Biochemist: The target is a STAS/SEC14 domain-containing protein from Mariprofundus sp. EBB-1, with this sequence: MGQQTVFSTFTGHVTNAEIIAHQNELRSDPKFNPDMFELMDCIGEVSVDHIVANVIGLVDRSPWGRVSRRAIIAPDPLIFGRSKIFQAYISHEHGNVSVFRGMNAARKWLYEGEGKS

The starting design is a 91-residue minibinder: DKKDQEIILKEILDFAEEAISILKSDELLEEVTEAVTGSSSSSSKRPRMRPRIMKLLKKVLDVFIEEVKDVNEEYYQKFKKFQEKLKELEN

Computed backbone of the complex, before any changes:
Amino acid sequence: MGQQTVFSTFTGHVTNAEIIAHQNELRSDPKFNPDMFELMDCIGEVSVDHIVANVIGLVDRSPWGRVSRRAIIAPDPLIFGRSKIFQAYISHEHGNVSVFRGMNAARKWLYEGEGKS
Amino acid sequence: DKKDQEIILKEILDFAEEAISILKSDELLEEVTEAVTGSSSSSSKRPRMRPRIMKLLKKVLDVFIEEVKDVNEEYYQKFKKFQEKLKELEN
Repeated sequence: MGQQTVFSTFTGHVTNAEIIAHQNELRSDPKFNPDMFELMDCIGEVSVDHIVANVIGLVDRSPWGRVSRRAIIAPDPLIFGRSKIFQAYISHEHGNVSVFRGMNAARKWLYEGEGKS
Repeated sequence: DKKDQEIILKEILDFAEEAISILKSDELLEEVTEAVTGSSSSSSKRPRMRPRIMKLLKKVLDVFIEEVKDVNEEYYQKFKKFQEKLKELEN
């Protein structure tokens, strides 16, 4: 009936293996639907190994469908920049990804359809 | 703010440098392939990683060149320089 949303939180150092495991868990979860939204909260210092490998792996194995929306909350400008790289690469067949500095803007874009690509 | 903008743009440049370095090294290409696939590079049936990294870098540069055009000349020129490096590697 209403929009279903995956809520994810990332802190500290996130390896490529952990990101892959997250997507595999979503893909195999019977409650997961490719048309769901995601609100990804990157609180505090978050880092990722091998930014090139990370971005390619996330797109190659993406379980997200064309109408999905994923909001990445990254108050840290380093993480914001890395998230923008992912946003720039992802194809439209895996939905829309947008990056925000705070929760309020992310929720507004996710549920109110506000925001610029 | 301006300080945050500089950090963001610098991260994009560091990404471009990483991508170029990977494209110039068979060893680094193999390391990235293993990191993406989680298996040994001796498996010859995997999709080629070099074209995928080139596509990634091209898309990222296209986006950020447009974002800084008429806004930040220093970074515009830096991104254009990486775009030229990528074109040289396509041959």

Structural biologist: Every structure and outcome here is computed, with no measurement behind it.

Biochemist: The first step is I12M. Binder Ile12, in helix 1, rests against target Gly81 and Ile85. Better binder, worse or equivalent?

Structural biologist: Predicted equivalent, so the start remains the working design. Methionine reaches target Lys84 instead, while binder Phe64 picks up target Ile85, which may compensate.

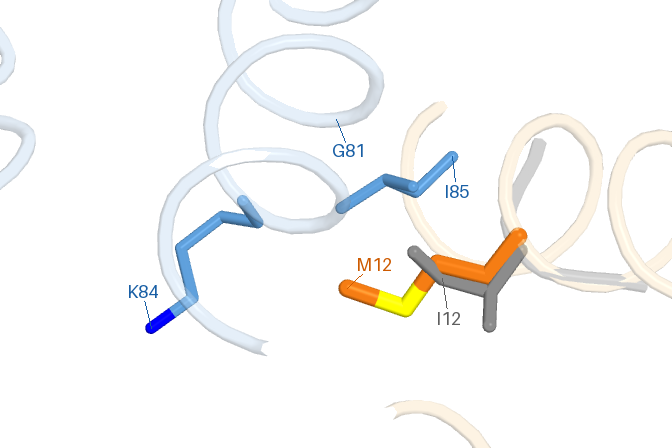
I12M, with the old side chain gray, the new one orange, and target Gly81, Lys84 and Ile85 blue. Throughout, dashed lines are the polar contacts of just the one model drawn; only those that persist from model to model count as bonds in the text.

Biochemist: Binder Glu67, in helix 3, forms a salt bridge with target Lys84. Is E67D likely to strengthen binding?

Structural biologist: No, it is predicted neutral and isn't kept. The shorter aspartate loses the bridge, suggesting that this pair contributes little.

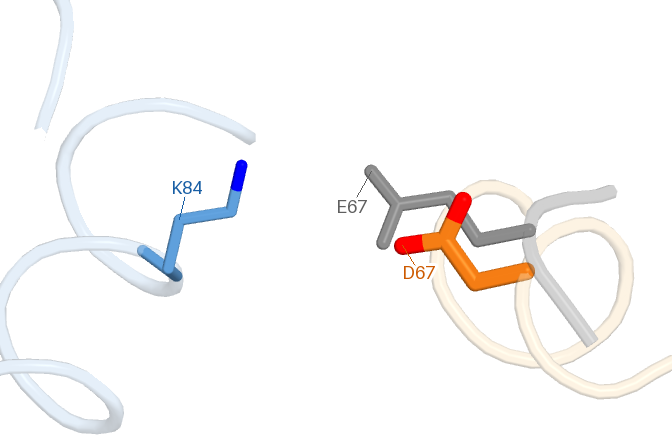
E67D beside target Lys84.

Biochemist: In helix 1, Asp4 touches target Pro77 and pairs with Arg101, while binder Ile8 meets target Pro77 and Phe80. Is D4P with I8H bad news?

Structural biologist: Yes, predicted binding weakens. The proline makes no stable contact, histidine adds target Gly81, and binder Ile7 loses target Leu78. The missing bridge or a polar ring against nonpolar neighbours could be responsible.

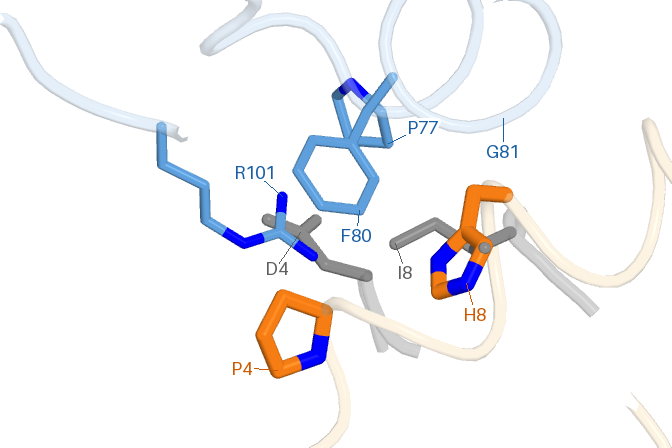
D4P and I8H with target Pro77, Phe80, Gly81 and Arg101.

Biochemist: Binder Ile12 and Val60, from helices 1 and 3, both touch target Ile85. Verdict on I12N with V60L?

Structural biologist: Severely detrimental in the prediction. No reliable bound arrangement emerges, so there are no contacts to interpret. Asparagine may be too polar where methionine is tolerated, though the bulkier leucine could also interfere.

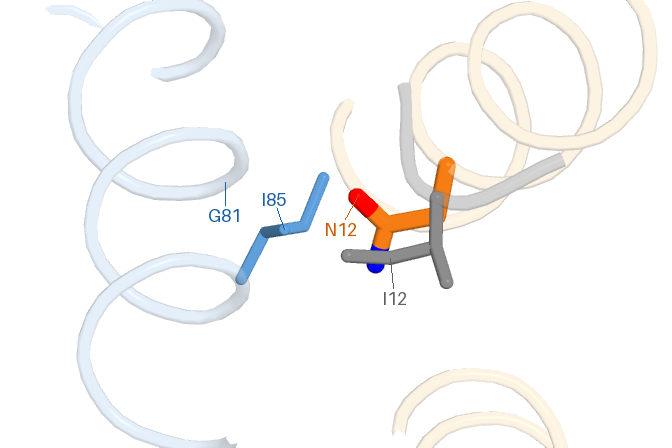
I12N with target Gly81 and Ile85.

Biochemist: Glu11, in helix 1, lies against target Leu78 and bridges to Arg82. Binder Phe64, in helix 3, touches target Lys84. Does E11R with F64N reduce binding?

Structural biologist: Yes, predicted binding falls sharply. Arginine meets target Val48, Gly81 and Arg82, while asparagine has no lasting contact. Adjacent positive charges and lost aromatic packing are both plausible causes.

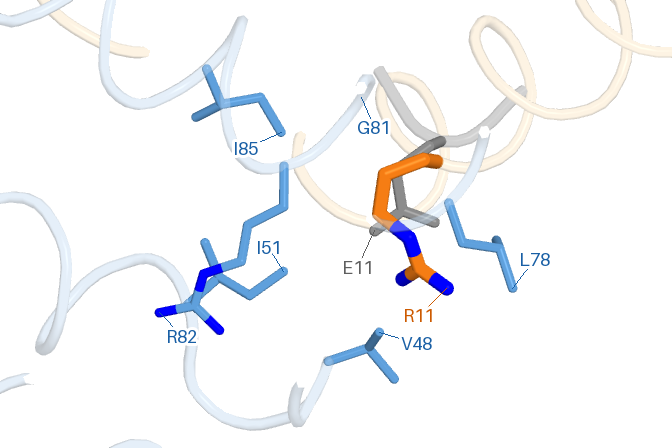
E11R among target Val48, Leu78, Gly81 and Arg82.

Biochemist: Evaluate E11V alone, replacing that same partner of target Leu78 and Arg82: better, worse or equivalent?

Structural biologist: A better binder by prediction, and it becomes the working design. Valine gives up the salt bridge and sits against target Leu78 and Gly81. A compact nonpolar group probably suits this patch, as partly burying a charge can cost more than a bridge repays.

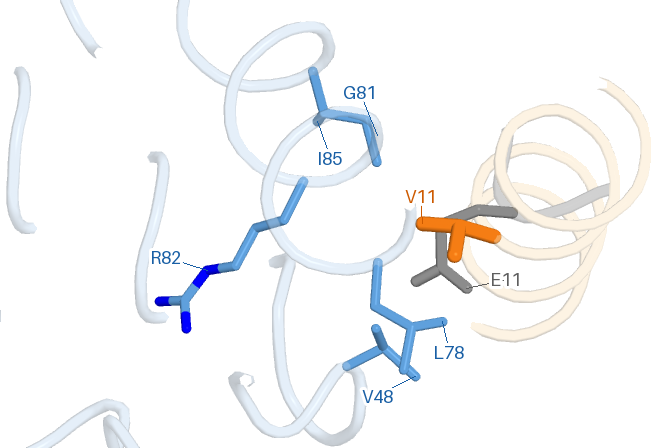
E11V among target Leu78, Gly81 and Arg82.

Biochemist: Binder Ile53, in helix 3, contacts target Val52. Is I53W likely to strengthen binding?

Structural biologist: No, it is expected to weaken it. Tryptophan adds target Ala53 and Ile56, but binder Phe15 and Glu18 lose their contacts with target Ile51. The large ring may nudge helix 1 out of position.

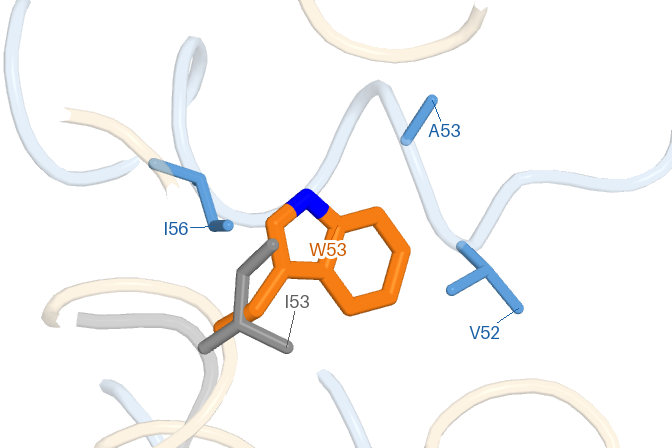
I53W with target Val52, Ala53 and Ile56.

Biochemist: Also in helix 3, Arg52 pairs with target Asp60, and binder Lys55 grazes target Tyr89. Is R52F with K55Q bad news?

Structural biologist: Yes, for predicted binding it is. Phenylalanine only brushes target Ile56 and Tyr89, and glutamine's contact stays marginal. The pair seems to surrender a salt bridge for little packing.

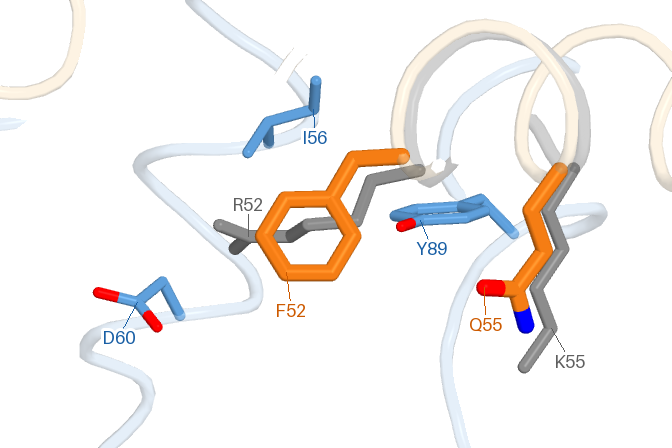
R52F and K55Q with target Ile56, Asp60 and Tyr89.

Biochemist: In helix 1, Ile7 touches target Pro77 and Leu78, and binder Glu18 hydrogen-bonds to the target backbone from His50 to Val52. Verdict on I7L with E18I?

Structural biologist: Neutral as computed, so neither is kept. Leucine retains only target Pro77, and isoleucine skims target Val52. Binder Ile12 regains target Gly81, but the contacts don't really explain why losing those hydrogen bonds costs so little.

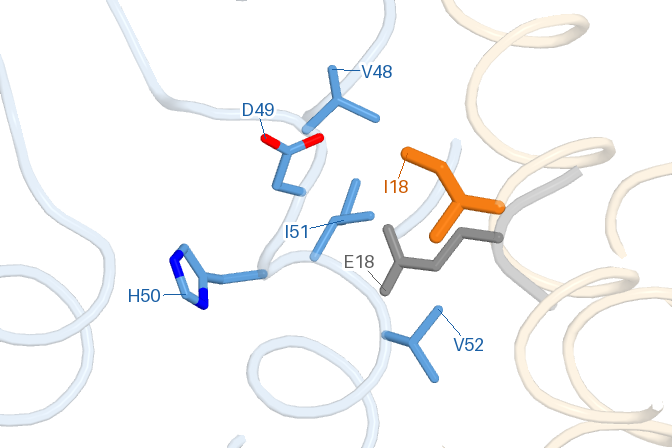
E18I beside target His50, Ile51 and Val52.

Biochemist: Binder Val11 meets target Leu78 and Gly81, while Leu56, in helix 3, nestles among target Val52, Val55, Ile56 and Tyr89. Does V11I with L56N reduce binding?

Structural biologist: Yes, the predicted loss is large. Isoleucine keeps valine's partners, but asparagine holds only target Tyr89. A polar group in that hydrophobic cluster is the likelier cause, though neither mutation is tested alone.

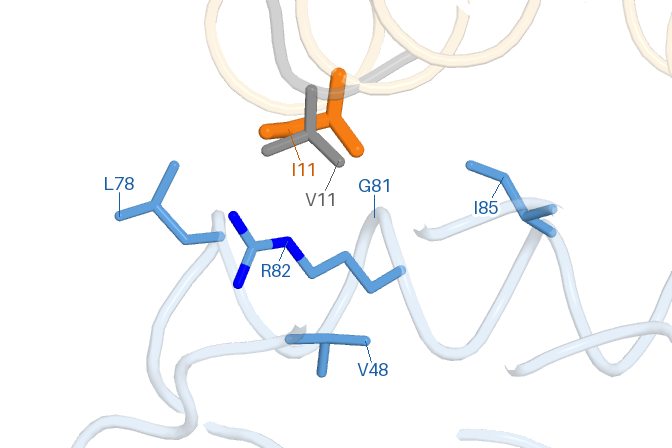
V11I among target Leu78, Gly81 and Arg82.

Biochemist: Phe15, in helix 1, covers target Ile51, Val52 and Ile85, and binder Ile53 also meets that valine. Is F15P with I53V better, worse or equivalent?

Structural biologist: Much worse by prediction, with no dependable model of the complex. Proline removes the ring and may distort the helix, and the smaller valine could add to the damage.

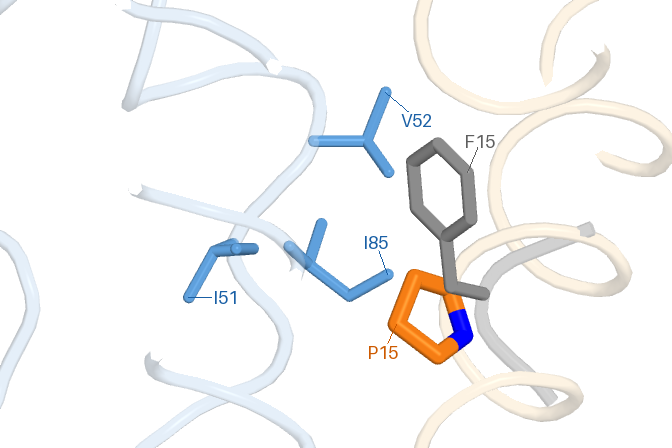
F15P with target Ile51, Val52 and Ile85.

Biochemist: Ser43 sits in a binder loop without consistent target contact. Is S43E likely to strengthen binding?

Structural biologist: No, it is predicted neutral, and the working design stands. Glutamate finds no partner either, probably because it lies too far away.

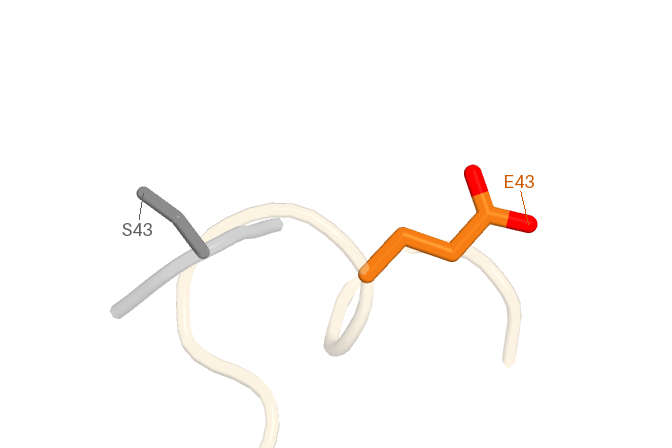
S43E, with the old binder laid onto the new pose and no target residue near enough to draw.

Biochemist: Binder Arg52 bridges to target Asp60, while binder Glu84, in helix 4, has no regular target partner. Is R52K with E84K bad news?

Structural biologist: No, it's good news for predicted binding, and both join the working design. Binder Lys52 keeps the bridge and also lies against target Ile56 and Asp60, and binder Lys55 settles onto target Tyr89. The slimmer lysine may fit more closely. Binder Lys84 stays out of contact, but its reversed charge could also contribute.

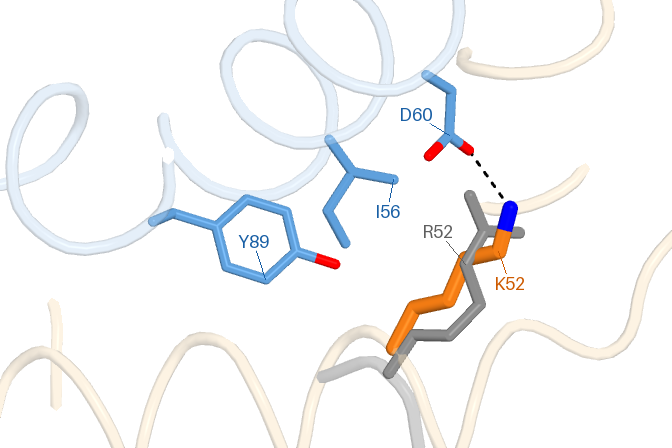
R52K with target Ile56, Asp60 and Tyr89.

Biochemist: F15S with K52A replaces the ring on target Ile51, Val52 and Ile85 and the lysine on target Ile56 and Asp60. Verdict?

Structural biologist: Detrimental, as modelled. Serine hardly reaches the ring's partners, and alanine keeps target Ile56 without the bridge. Lost hydrophobic packing and lost charge pairing could each matter.

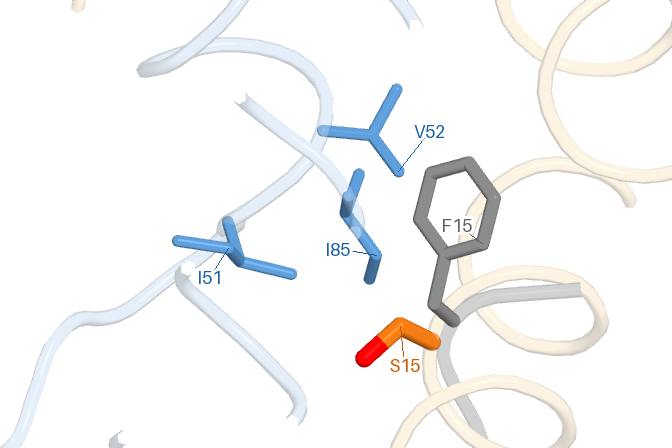
F15S with target Ile51, Val52 and Ile85.

Biochemist: Binder Met49, in helix 3, leans on target Ile56. Does M49I reduce binding?

Structural biologist: No, predicted binding holds, though the mutation isn't adopted. Isoleucine only just reaches that residue, suggesting the contact is a minor one.

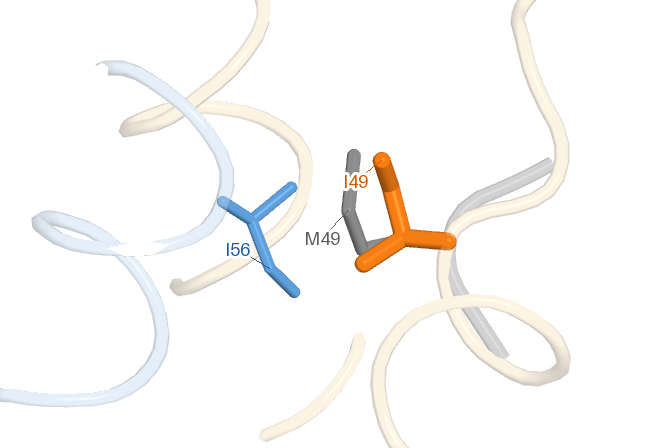
M49I beside target Ile56.

Biochemist: Binder Ile8 touches target Pro77 and Phe80, and binder Lys52 meets target Ile56 and Asp60. Evaluate I8F with K52R.

Structural biologist: Equivalent in the prediction, so the working design stays. Phenylalanine adds target Gly81, while arginine keeps the bridge but loses lysine's packing. A gain may cancel a loss, or both may matter little.

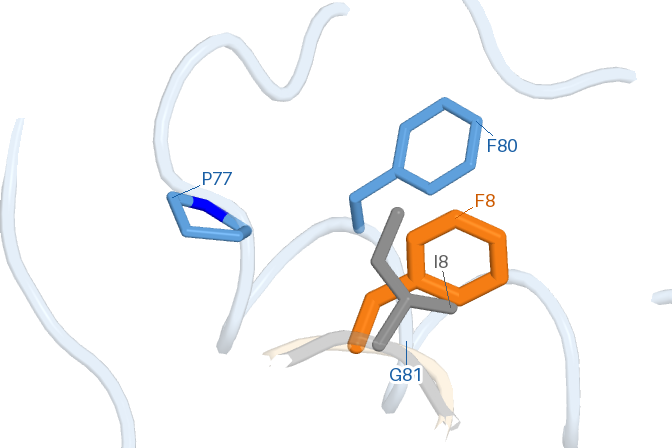
I8F with target Pro77, Phe80 and Gly81.

Biochemist: Binder Asp4 engages target Pro77 and Arg101, and Lys59, in helix 3, lies along target Tyr89. Is D4E with K59H likely to strengthen binding?

Structural biologist: No, it is predicted to weaken it. Glutamate preserves aspartate's contacts, whereas histidine moves to target His92. Leaving the tyrosine may be the cost, despite a new bridge from binder Lys55 to target Glu93, but this step can't separate the mutations.

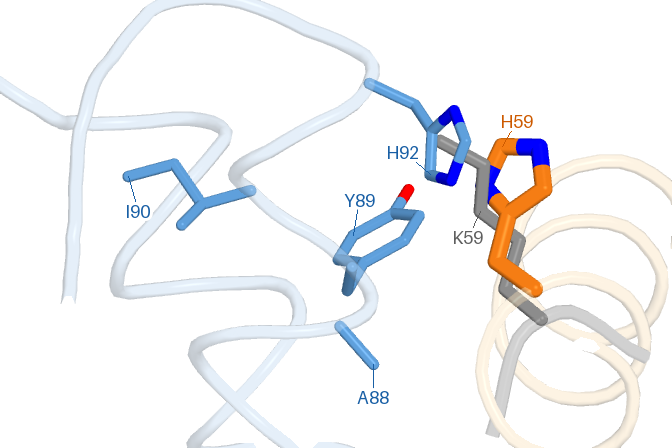
K59H with target Ala88, Tyr89, Ile90 and His92.

Biochemist: I53M replaces the helix 3 isoleucine against target Val52. Is that bad news?

Structural biologist: Yes, computed binding declines. Methionine keeps the contact, but binder Glu18 loses hydrogen bonds to the backbone of target Ile51 and Val52. Since tryptophan also disturbs that region, isoleucine's compact, branched shape may help seat the binder.

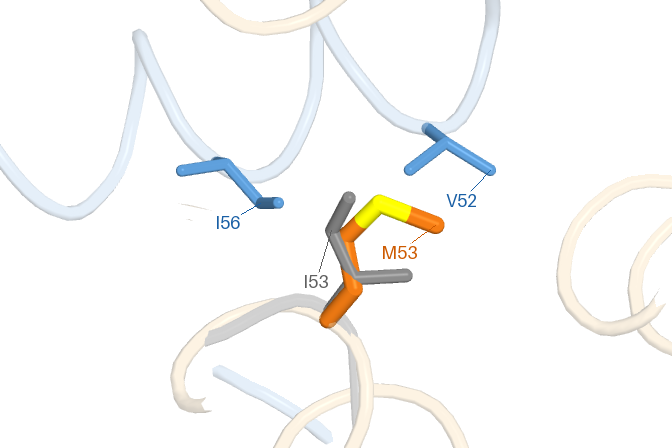
I53M with target Val52 and Ile56.

Biochemist: Which design comes out best overall?

Structural biologist: The one carrying E11V, R52K and E84K, which has a confidently modelled interface and is predicted to bind better than the start: DKKDQEIILKVILDFAEEAISILKSDELLEEVTEAVTGSSSSSSKRPRMRPKIMKLLKKVLDVFIEEVKDVNEEYYQKFKKFQKKLKELEN

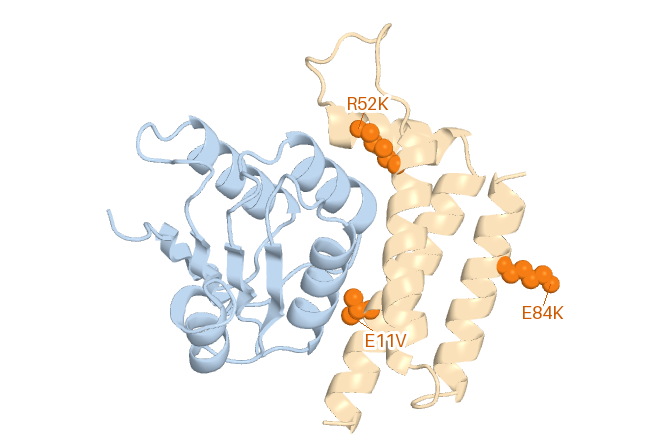
The final complex, with the target pale blue, the binder pale orange and side chains that differ from the start as orange spheres.

Biochemist: So what does this target want from a binder?

Structural biologist: The predictions favor a hydrophobic face built from helices 1 and 3. Binder Phe15 covers target Ile51, Val52 and Ile85, binder Leu56 fills the cluster of target Val52, Val55, Ile56 and Tyr89, and binder Ile12 and Val60 flank target Ile85. Their importance is inferred from paired mutations. Single mutations support a small nonpolar valine at binder position 11 and isoleucine over methionine or tryptophan at 53.

Around that face, the predictions favor a positive residue at binder position 52 for target Asp60, and probably lysine at 59 along target Tyr89 and an acid at 4 for target Arg101. Binder positions 43, 49 and 67 tolerate the changes tried. The results argue against small polar residues in the hydrophobic face, proline in the contacting stretch of helix 1, and possibly a positive charge beside target Arg82.